# Replacements in a minibinder against a Pseudomonas GTP cyclohydrolase II domain-containing protein

The target was a GTP cyclohydrolase II domain-containing protein from Pseudomonas.

Target sequence: MPEFQVLDAAWGATITNDIGKFYVGAMQANYKGRIFHHMFIYRNLMSPVPLRIQSACALGHIAGDQECDCCTQMTDAMHTLNRLDNGLIIYTDEHDGRGRGLVSKVRVYTERQQHNLSSLDACMRLGLDYDLRDFDQIAEILKHLDIVDVYLLSESAEKKAALESRGVKTHVMSPA

Starting binder sequence: PPKRKFSKDDAEAYEVLKFRVEAAPELKDKLRKIVERNLAEIEFSEKVKKPEKAWKELLKKLQ

Modelled complex:
Amino acid sequence: MPEFQVLDAAWGATITNDIGKFYVGAMQANYKGRIFHHMFIYRNLMSPVPLRIQSACALGHIAGDQECDCCTQMTDAMHTLNRLDNGLIIYTDEHDGRGRGLVSKVRVYTERQQHNLSSLDACMRLGLDYDLRDFDQIAEILKHLDIVDVYLLSESAEKKAALESRGVKTHVMSPA
Amino acid sequence: PPKRKFSKDDAEAYEVLKFRVEAAPELKDKLRKIVERNLAEIEFSEKVKKPEKAWKELLKKLQ
Repeated sequence: MPEFQVLDAAWGATITNDIGKFYVGAMQANYKGRIFHHMFIYRNLMSPVPLRIQSACALGHIAGDQECDCCTQMTDAMHTLNRLDNGLIIYTDEHDGRGRGLVSKVRVYTERQQHNLSSLDACMRLGLDYDLRDFDQIAEILKHLDIVDVYLLSESAEKKAALESRGVKTHVMSPA
Repeated sequence: PPKRKFSKDDAEAYEVLKFRVEAAPELKDKLRKIVERNLAEIEFSEKVKKPEKAWKELLKKLQ
């Protein structure tokens, strides 16, 4: 049984917002026995493709939570794609709460607020793993799309390592 | 006429475009048009003279 399998996908819709006009796609995938749902926001896909890997954040992206800096990260990515007239955002629903999901995320917020803790300390207190996300799936998605050379719009060594371990050439911003 | 104030997104776009100029010189004409569009859209204030100079120098490399 394959580790990664596309179950369904749709492409080529357009949306228009205050930033610009974008193509939209969606994919349902099985990865390591779990179902994932990915949204794609894109312009041209010229190699090396500028890439933003975005975890869902319902509290920030939908409810407008101002504590979370991830809510502006999506908007910033769309601005960058518009400036470049090129690139891809991959938004993964099941990465909310660092892969633990929305219920767990709310429990972590409650613990943080009741005891004035960091997210890490709250997770430790609740007996939760801090981060369950597996970015190797993103590399499998990219290869399925014939995208094997990207410019990562992030300084995350973890994301770069995951993509390169699966054969996606990954450029990052120049070191300071 | 300018359509937006200079922001961190413009700084990020500059770095990506600078990389592409060096990595894919065959795209010179397309990159020039992209840089020209951004220069026309960004309002550079006195506080962002270094970014303005950098964007303009990038365009010179594409002429």

All structures were computed, so every effect on binding is a prediction rather than a measurement.

## Step 1: A13F

The A13F variant's predicted affinity sank below that of the starting design. The replacement put a large aromatic side chain in place of a methyl group on the binder's first helix. Neither design could be placed reliably on the target, so contacts could not explain the drop. The starting design remained the incumbent.

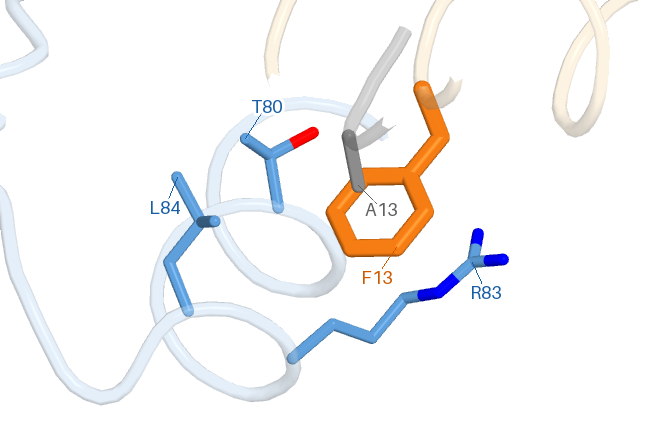
Binder replacement A13F, with the old side chain in gray, the new one in orange, and target T80, R83 and L84 in blue. Here and below, any dashes link polar atoms that lie close in one sampled model; the description keeps to bonds found in a majority of the models.

## Step 2: F19Y/R37L

The F19Y/R37L variant was predicted to bind less tightly than the incumbent. It added a hydroxyl to a ring on the first helix and removed a positive charge from the second. The binding mode was still uncertain and the two effects could not be separated. Neither replacement was kept.

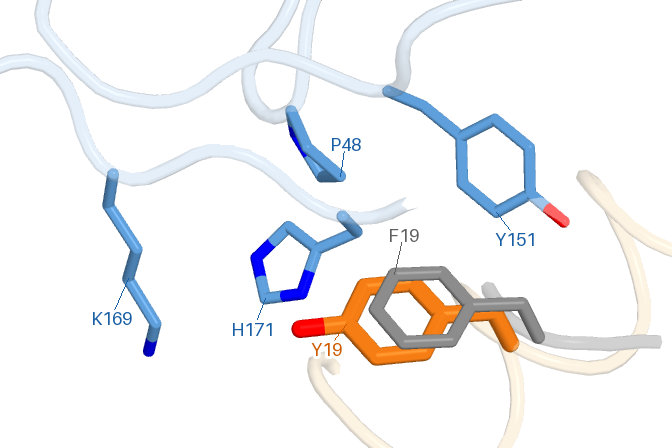
Binder replacement F19Y with target P48, Y151, K169 and H171.

## Step 3: D9E/V48D

According to the prediction, the D9E/V48D variant bound the target better than the incumbent, and a well-defined complex emerged. Binder E9, on the first helix, lay against target D76, H79 and R83, despite sharing a negative charge with D76. Binder D48 sat in a loop without a lasting target contact.

The longer glutamate may have reached the target helix more easily, or the loop aspartate may have acted on the binder's own shape. The pair entered the new incumbent together.

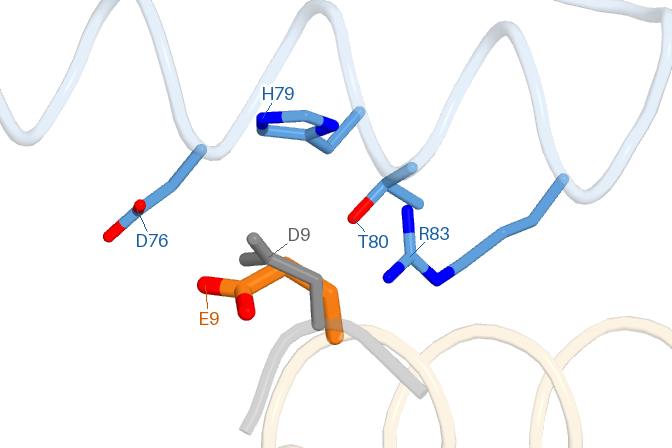
Binder replacement D9E with target D76, H79, T80 and R83.

## Step 4: R37T

R37T left the binder's predicted hold looser than the incumbent's. Binder R37 had reached from the second helix to hydrogen-bond with the backbone of target N82 and R83. With threonine, the binder no longer had a clear placement, perhaps because a short, neutral, beta-branched residue lacked arginine's reach and charge and suited a helix less well. Arginine stayed.

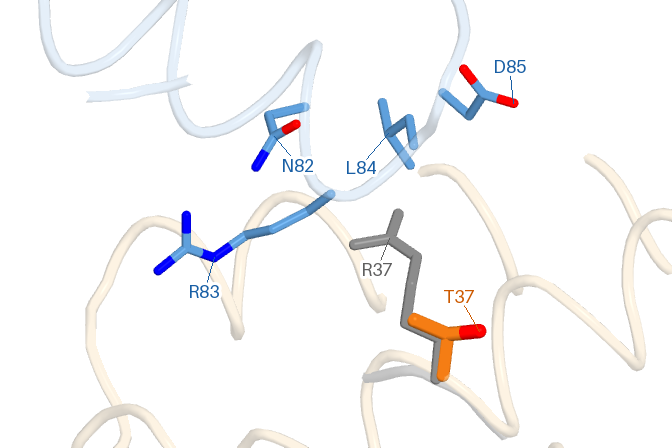
Binder replacement R37T with target N82, R83, L84 and D85.

## Step 5: E12T/A13L

The E12T/A13L variant's modelled grip was far looser than before, and its position on the target became uncertain. In the incumbent, binder E12 hydrogen-bonded to target T80 and rested against T80, L153 and M173, while binder A13 nestled against target R83 and L84.

Threonine may have been too short for the first role, or leucine too bulky for the second. Both were discarded.

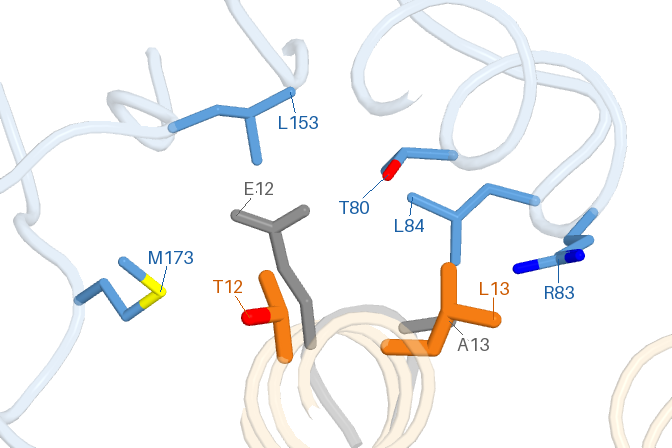
Binder replacements E12T/A13L with target T80, R83, L84, L153 and M173.

## Step 6: R20Y

The computed verdict on R20Y was improved binding. Binder R20, on the first helix, had touched target M46 and hydrogen-bonded to the backbone of target S47. Tyrosine instead lay against target P48 and P50, with hydrogen bonds to the P48 backbone and to target N86.

Aromatic rings pair well with prolines, so this patch plausibly suited a less polar side chain. Although binder E12 lost contact with target L153, the variant became the incumbent.

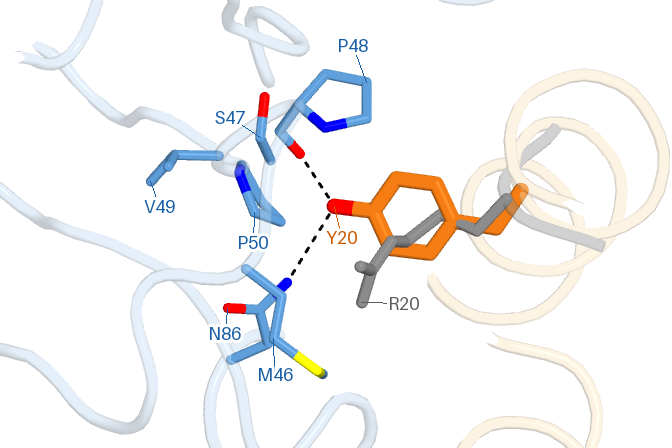
Binder replacement R20Y with target M46, S47, P48, P50 and N86.

## Step 7: E15L/L27I

The E15L/L27I variant's expected affinity fell below the incumbent's. Binder E15, on the first helix, had leaned on target M173, whereas leucine only grazed target Y151 and M173. In a binder loop, L27 had brushed target S47, and isoleucine held no consistent contact. Both positions thus engaged the target less, which may account for the decline, and neither replacement was retained.

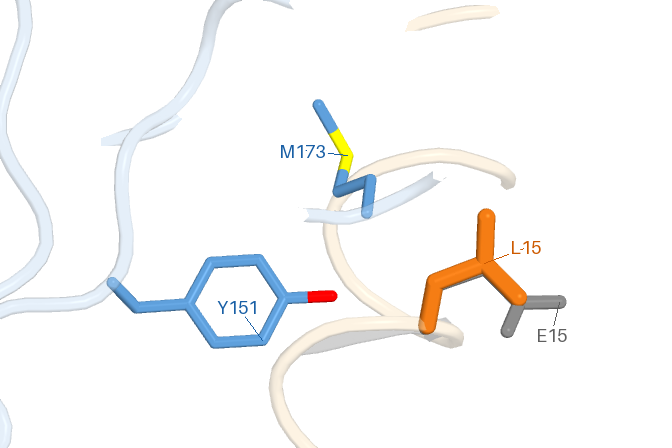
Binder replacement E15L with target Y151 and M173.

## Step 8: R37H

The R37H variant of this binder was modelled as binding less tightly than the incumbent. Histidine gave up arginine's hydrogen bonds to the backbone of target N82 and R83 and found no stable contact of its own. Like threonine, it is shorter than arginine and usually uncharged, which again pointed to length or charge. The incumbent stood.

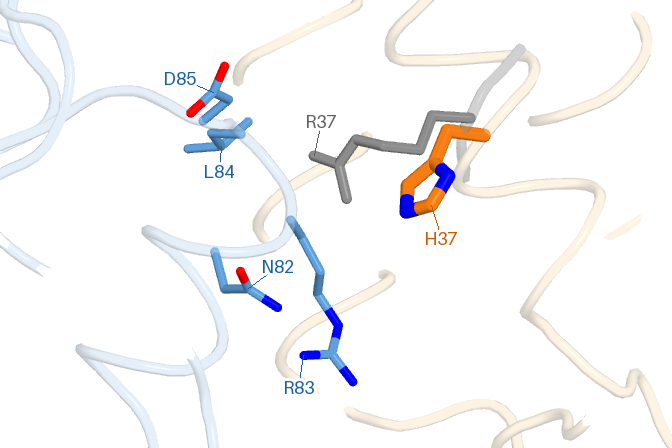
Binder replacement R37H with target N82, R83, L84 and D85.

## Step 9: S7T/Y20M

By the prediction, the S7T/Y20M variant bound far better than the incumbent. At binder loop position 7, threonine preserved serine's hydrogen bond to target R83. Binder M20 still rested on target P48 but gave up tyrosine's hydrogen bonds and its contact with target P50. Binder A23 now met target P48 as well.

Flexible methionine may have let the helix settle closer, or threonine may have steadied the loop, but the contacts did not readily explain so large a gain. Both replacements were carried forward.

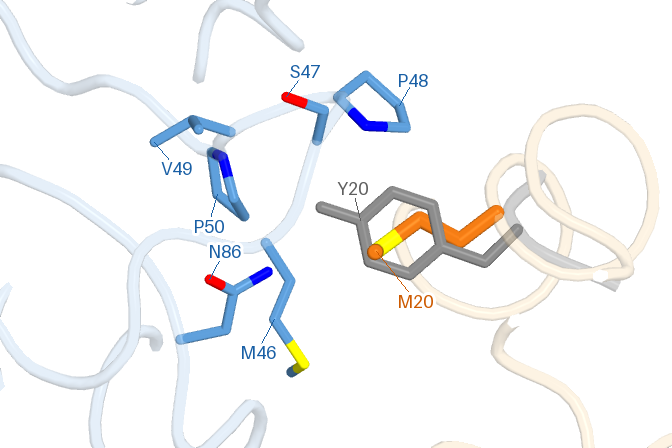
Binder replacement Y20M with target M46, S47, P48, P50 and N86.

## Step 10: A13G

A13G loosened the binder's computed hold relative to the incumbent. Alanine's methyl group had fitted against target R83 and L84, while glycine scarcely reached L84. Binder D10 also stopped packing against target R83.

Glycine probably left a gap and made the helix more flexible. Together with the earlier phenylalanine result, this suggested a site sized for alanine, which was retained.

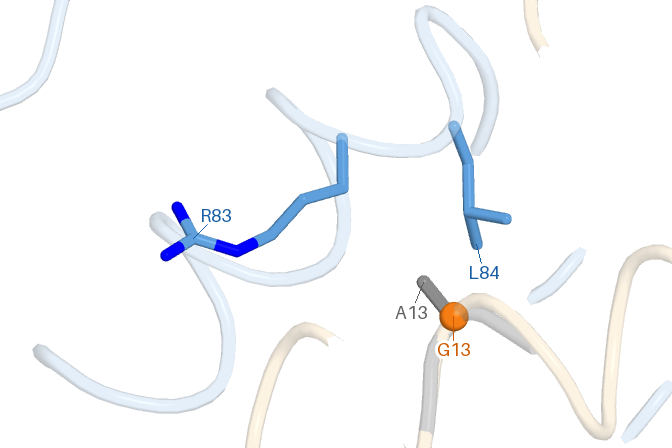
Binder replacement A13G with target R83 and L84.

## Step 11: E9D/F19H

The E9D/F19H variant's predicted grip was about as tight as before. Binder D9 stayed near the like charge of target D76 and still touched target H79 and R83, though it no longer packed against D76. Binder H19 met target P48, Y151 and H171 as phenylalanine had, and binder T7 lost its hydrogen bond to target R83.

Glutamate's extra length therefore seemed dispensable in this setting. The incumbent was unchanged.

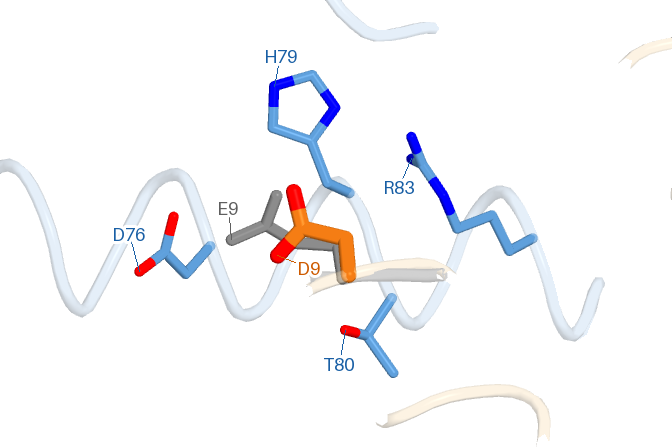
Binder replacement E9D with target D76, H79, T80 and R83.

## Step 12: V16F

The verdict on V16F was greatly reduced predicted binding. Binder V16, midway along the first helix, sat against a hydrophobic patch formed by target P50, L84 and Y151. Phenylalanine touched the same residues, but binder A23 parted from target P48, and binder I34 from target D85. The larger ring probably propped the binder away from the surface. Valine was kept.

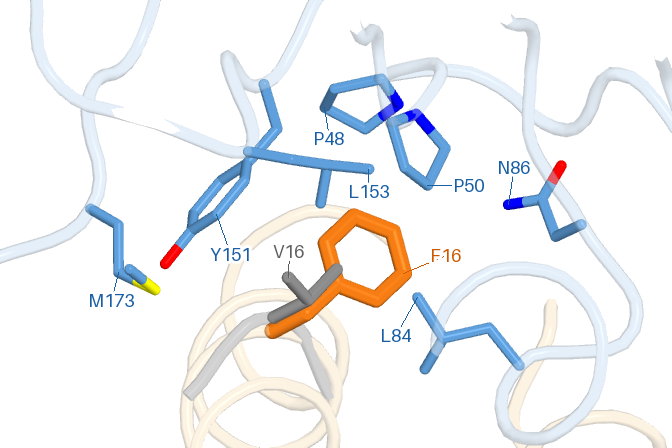
Binder replacement V16F with target P48, P50, L84, N86, Y151, L153 and M173.

## Step 13: E9Y/F19V

The E9Y/F19V variant's modelled affinity stayed roughly level with the incumbent's. Binder Y9 kept glutamate's packing partners and exchanged the like-charge pairing with target D76 for a hydrogen bond. The smaller binder V19 reached target Y151 and H171 but not P48.

Elsewhere, target R83 lost its hydrogen bond from binder T7 and its packing with binder D10, and binder I34 left target D85. Gains and losses may have cancelled, and the pair was not adopted.

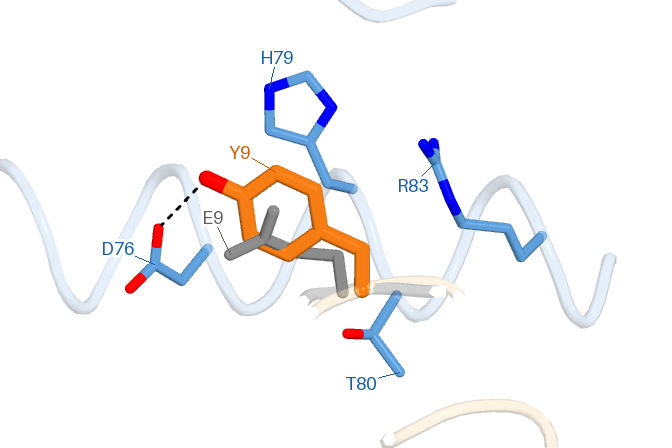
Binder replacement E9Y with target D76, H79, T80 and R83.

## Step 14: E9I/E15A

The E9I/E15A variant was expected to bind about as tightly as the incumbent. Binder I9 removed the negative charge beside target D76 and extended the packing to target T80. Binder A15 only skimmed target Y151, as glutamate had, and the hydrogen bond from binder T7 to target R83 again disappeared. Relieving the apparent repulsion brought no net benefit in this pair, so the incumbent stayed.

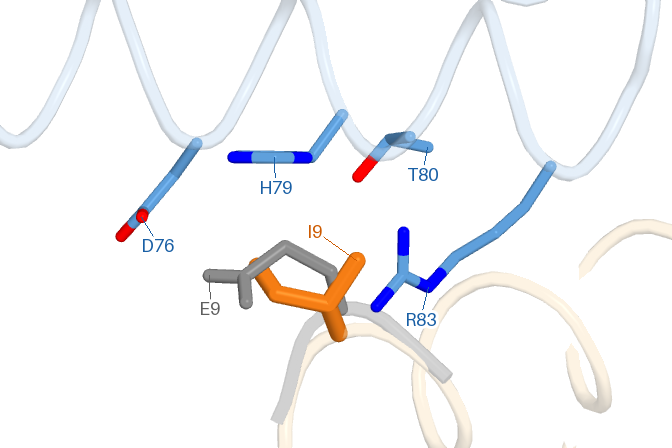
Binder replacement E9I with target D76, H79, T80 and R83.

## Step 15: E9R/N38Y

According to the prediction, the E9R/N38Y variant bound far worse than the incumbent, and no dependable binding mode remained. Binder N38, on the second helix, had lain against target R83 and hydrogen-bonded to its backbone, a fit that tyrosine may have been too large to keep.

Arginine at binder position 9 could in principle have paired with target D76, but it might also have been repelled by target R83. The cause was not isolated, and both replacements were dropped.

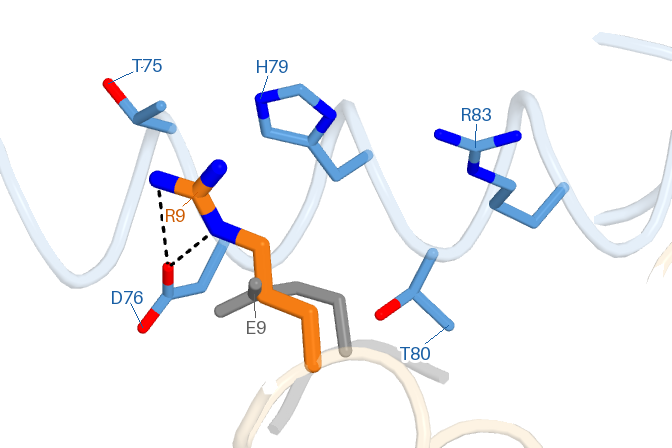
Binder replacement E9R with target T75, D76, H79, T80 and R83.

## Step 16: R4G/L27M

R4G/L27M left the predicted hold far looser than the incumbent's. Both replacements lay in binder loops. Binder R4 had pressed against target R83 despite their shared charge, and glycine hardly reached it. Binder M27 kept leucine's contact with target M46.

Target R83 lost its hydrogen bond from binder T7 and its packing with binder E9 and D10, gaining instead a salt bridge with binder E41 and contact with binder I42. Binder R37 also came near the like charge of target R43. This rearrangement hinted at a role for R4G, though that replacement was never tested alone. Neither was kept.

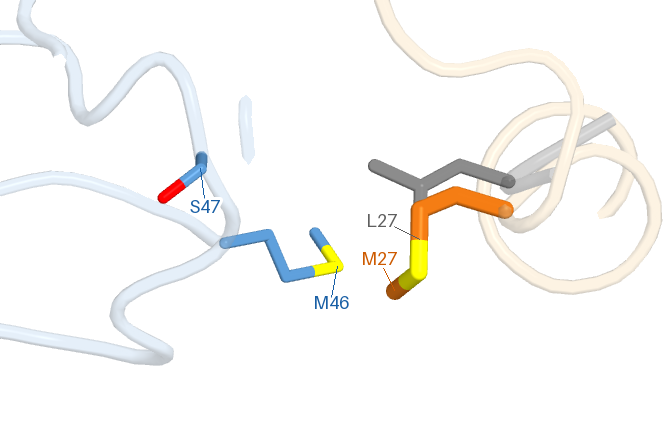
Binder replacement L27M with target M46 and S47.

## Step 17: R37K/P51E

The R37K/P51E variant's computed grip was neither clearly tighter nor looser than before. Binder K37 made no persistent contact, giving up arginine's hydrogen bonds to the backbone of target N82 and R83. Binder position 51, on the third helix, did not engage the target with either residue.

Those hydrogen bonds may therefore have mattered less than a long, positive, helix-friendly side chain, unless P51E masked a loss. The incumbent was retained.

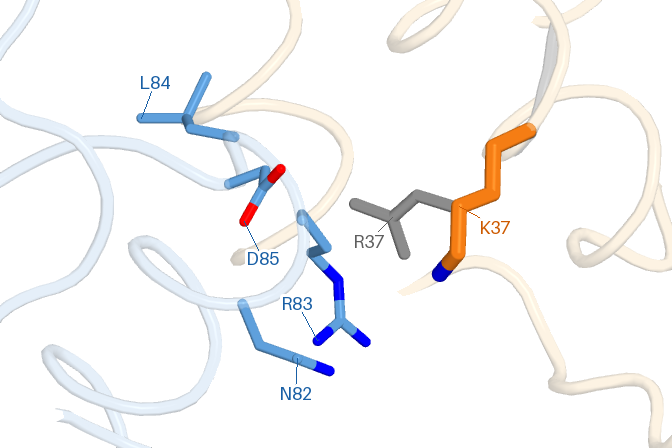
Binder replacement R37K with target N82, R83, L84 and D85.

## The final design

The best design came from step 9 and carried S7T/D9E/R20M/V48D relative to the start. It was predicted to bind far better than the starting design, through a confidently modelled interface.

Final binder sequence: PPKRKFTKEDAEAYEVLKFMVEAAPELKDKLRKIVERNLAEIEFSEKDKKPEKAWKELLKKLQ

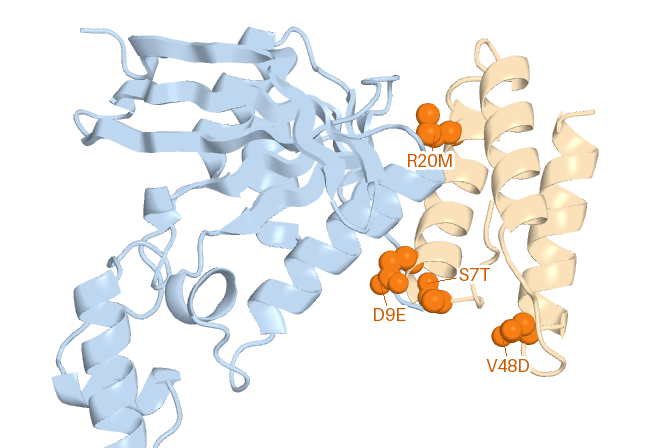
The whole final complex, with the target in pale blue, the binder in pale orange, and side chains that differ from the start as orange spheres.

## What the predictions favored

The predictions favored a first helix with a closely fitted nonpolar face. Binder A13 against target R83 and L84, and binder V16 against target P50, L84 and Y151, appeared sensitive to size. Binder L17 and I34 also covered target L84, while binder F19, M20 and A23 gathered around target P48. At binder position 20, tyrosine was preferred to arginine, and methionine, introduced with T7, did best.

Around the target's helix, the favored side chains were polar. Binder R4, T7, D10 and N38 surrounded target R83, with D10 forming a salt bridge. Binder K8 paired with target D76, and binder E12 hydrogen-bonded to target T80, though none of these binder residues was tested alone. Binder position 37 fared best with arginine or lysine. In paired replacements, binder position 9 tolerated aspartate, tyrosine and isoleucine, and position 19 tolerated histidine and valine.

On the binder, the predictions argued against bulk at positions 13 and 16, glycine at 13, and shorter neutral residues at 37. They also disfavored combinations that removed R4, E12 or N38.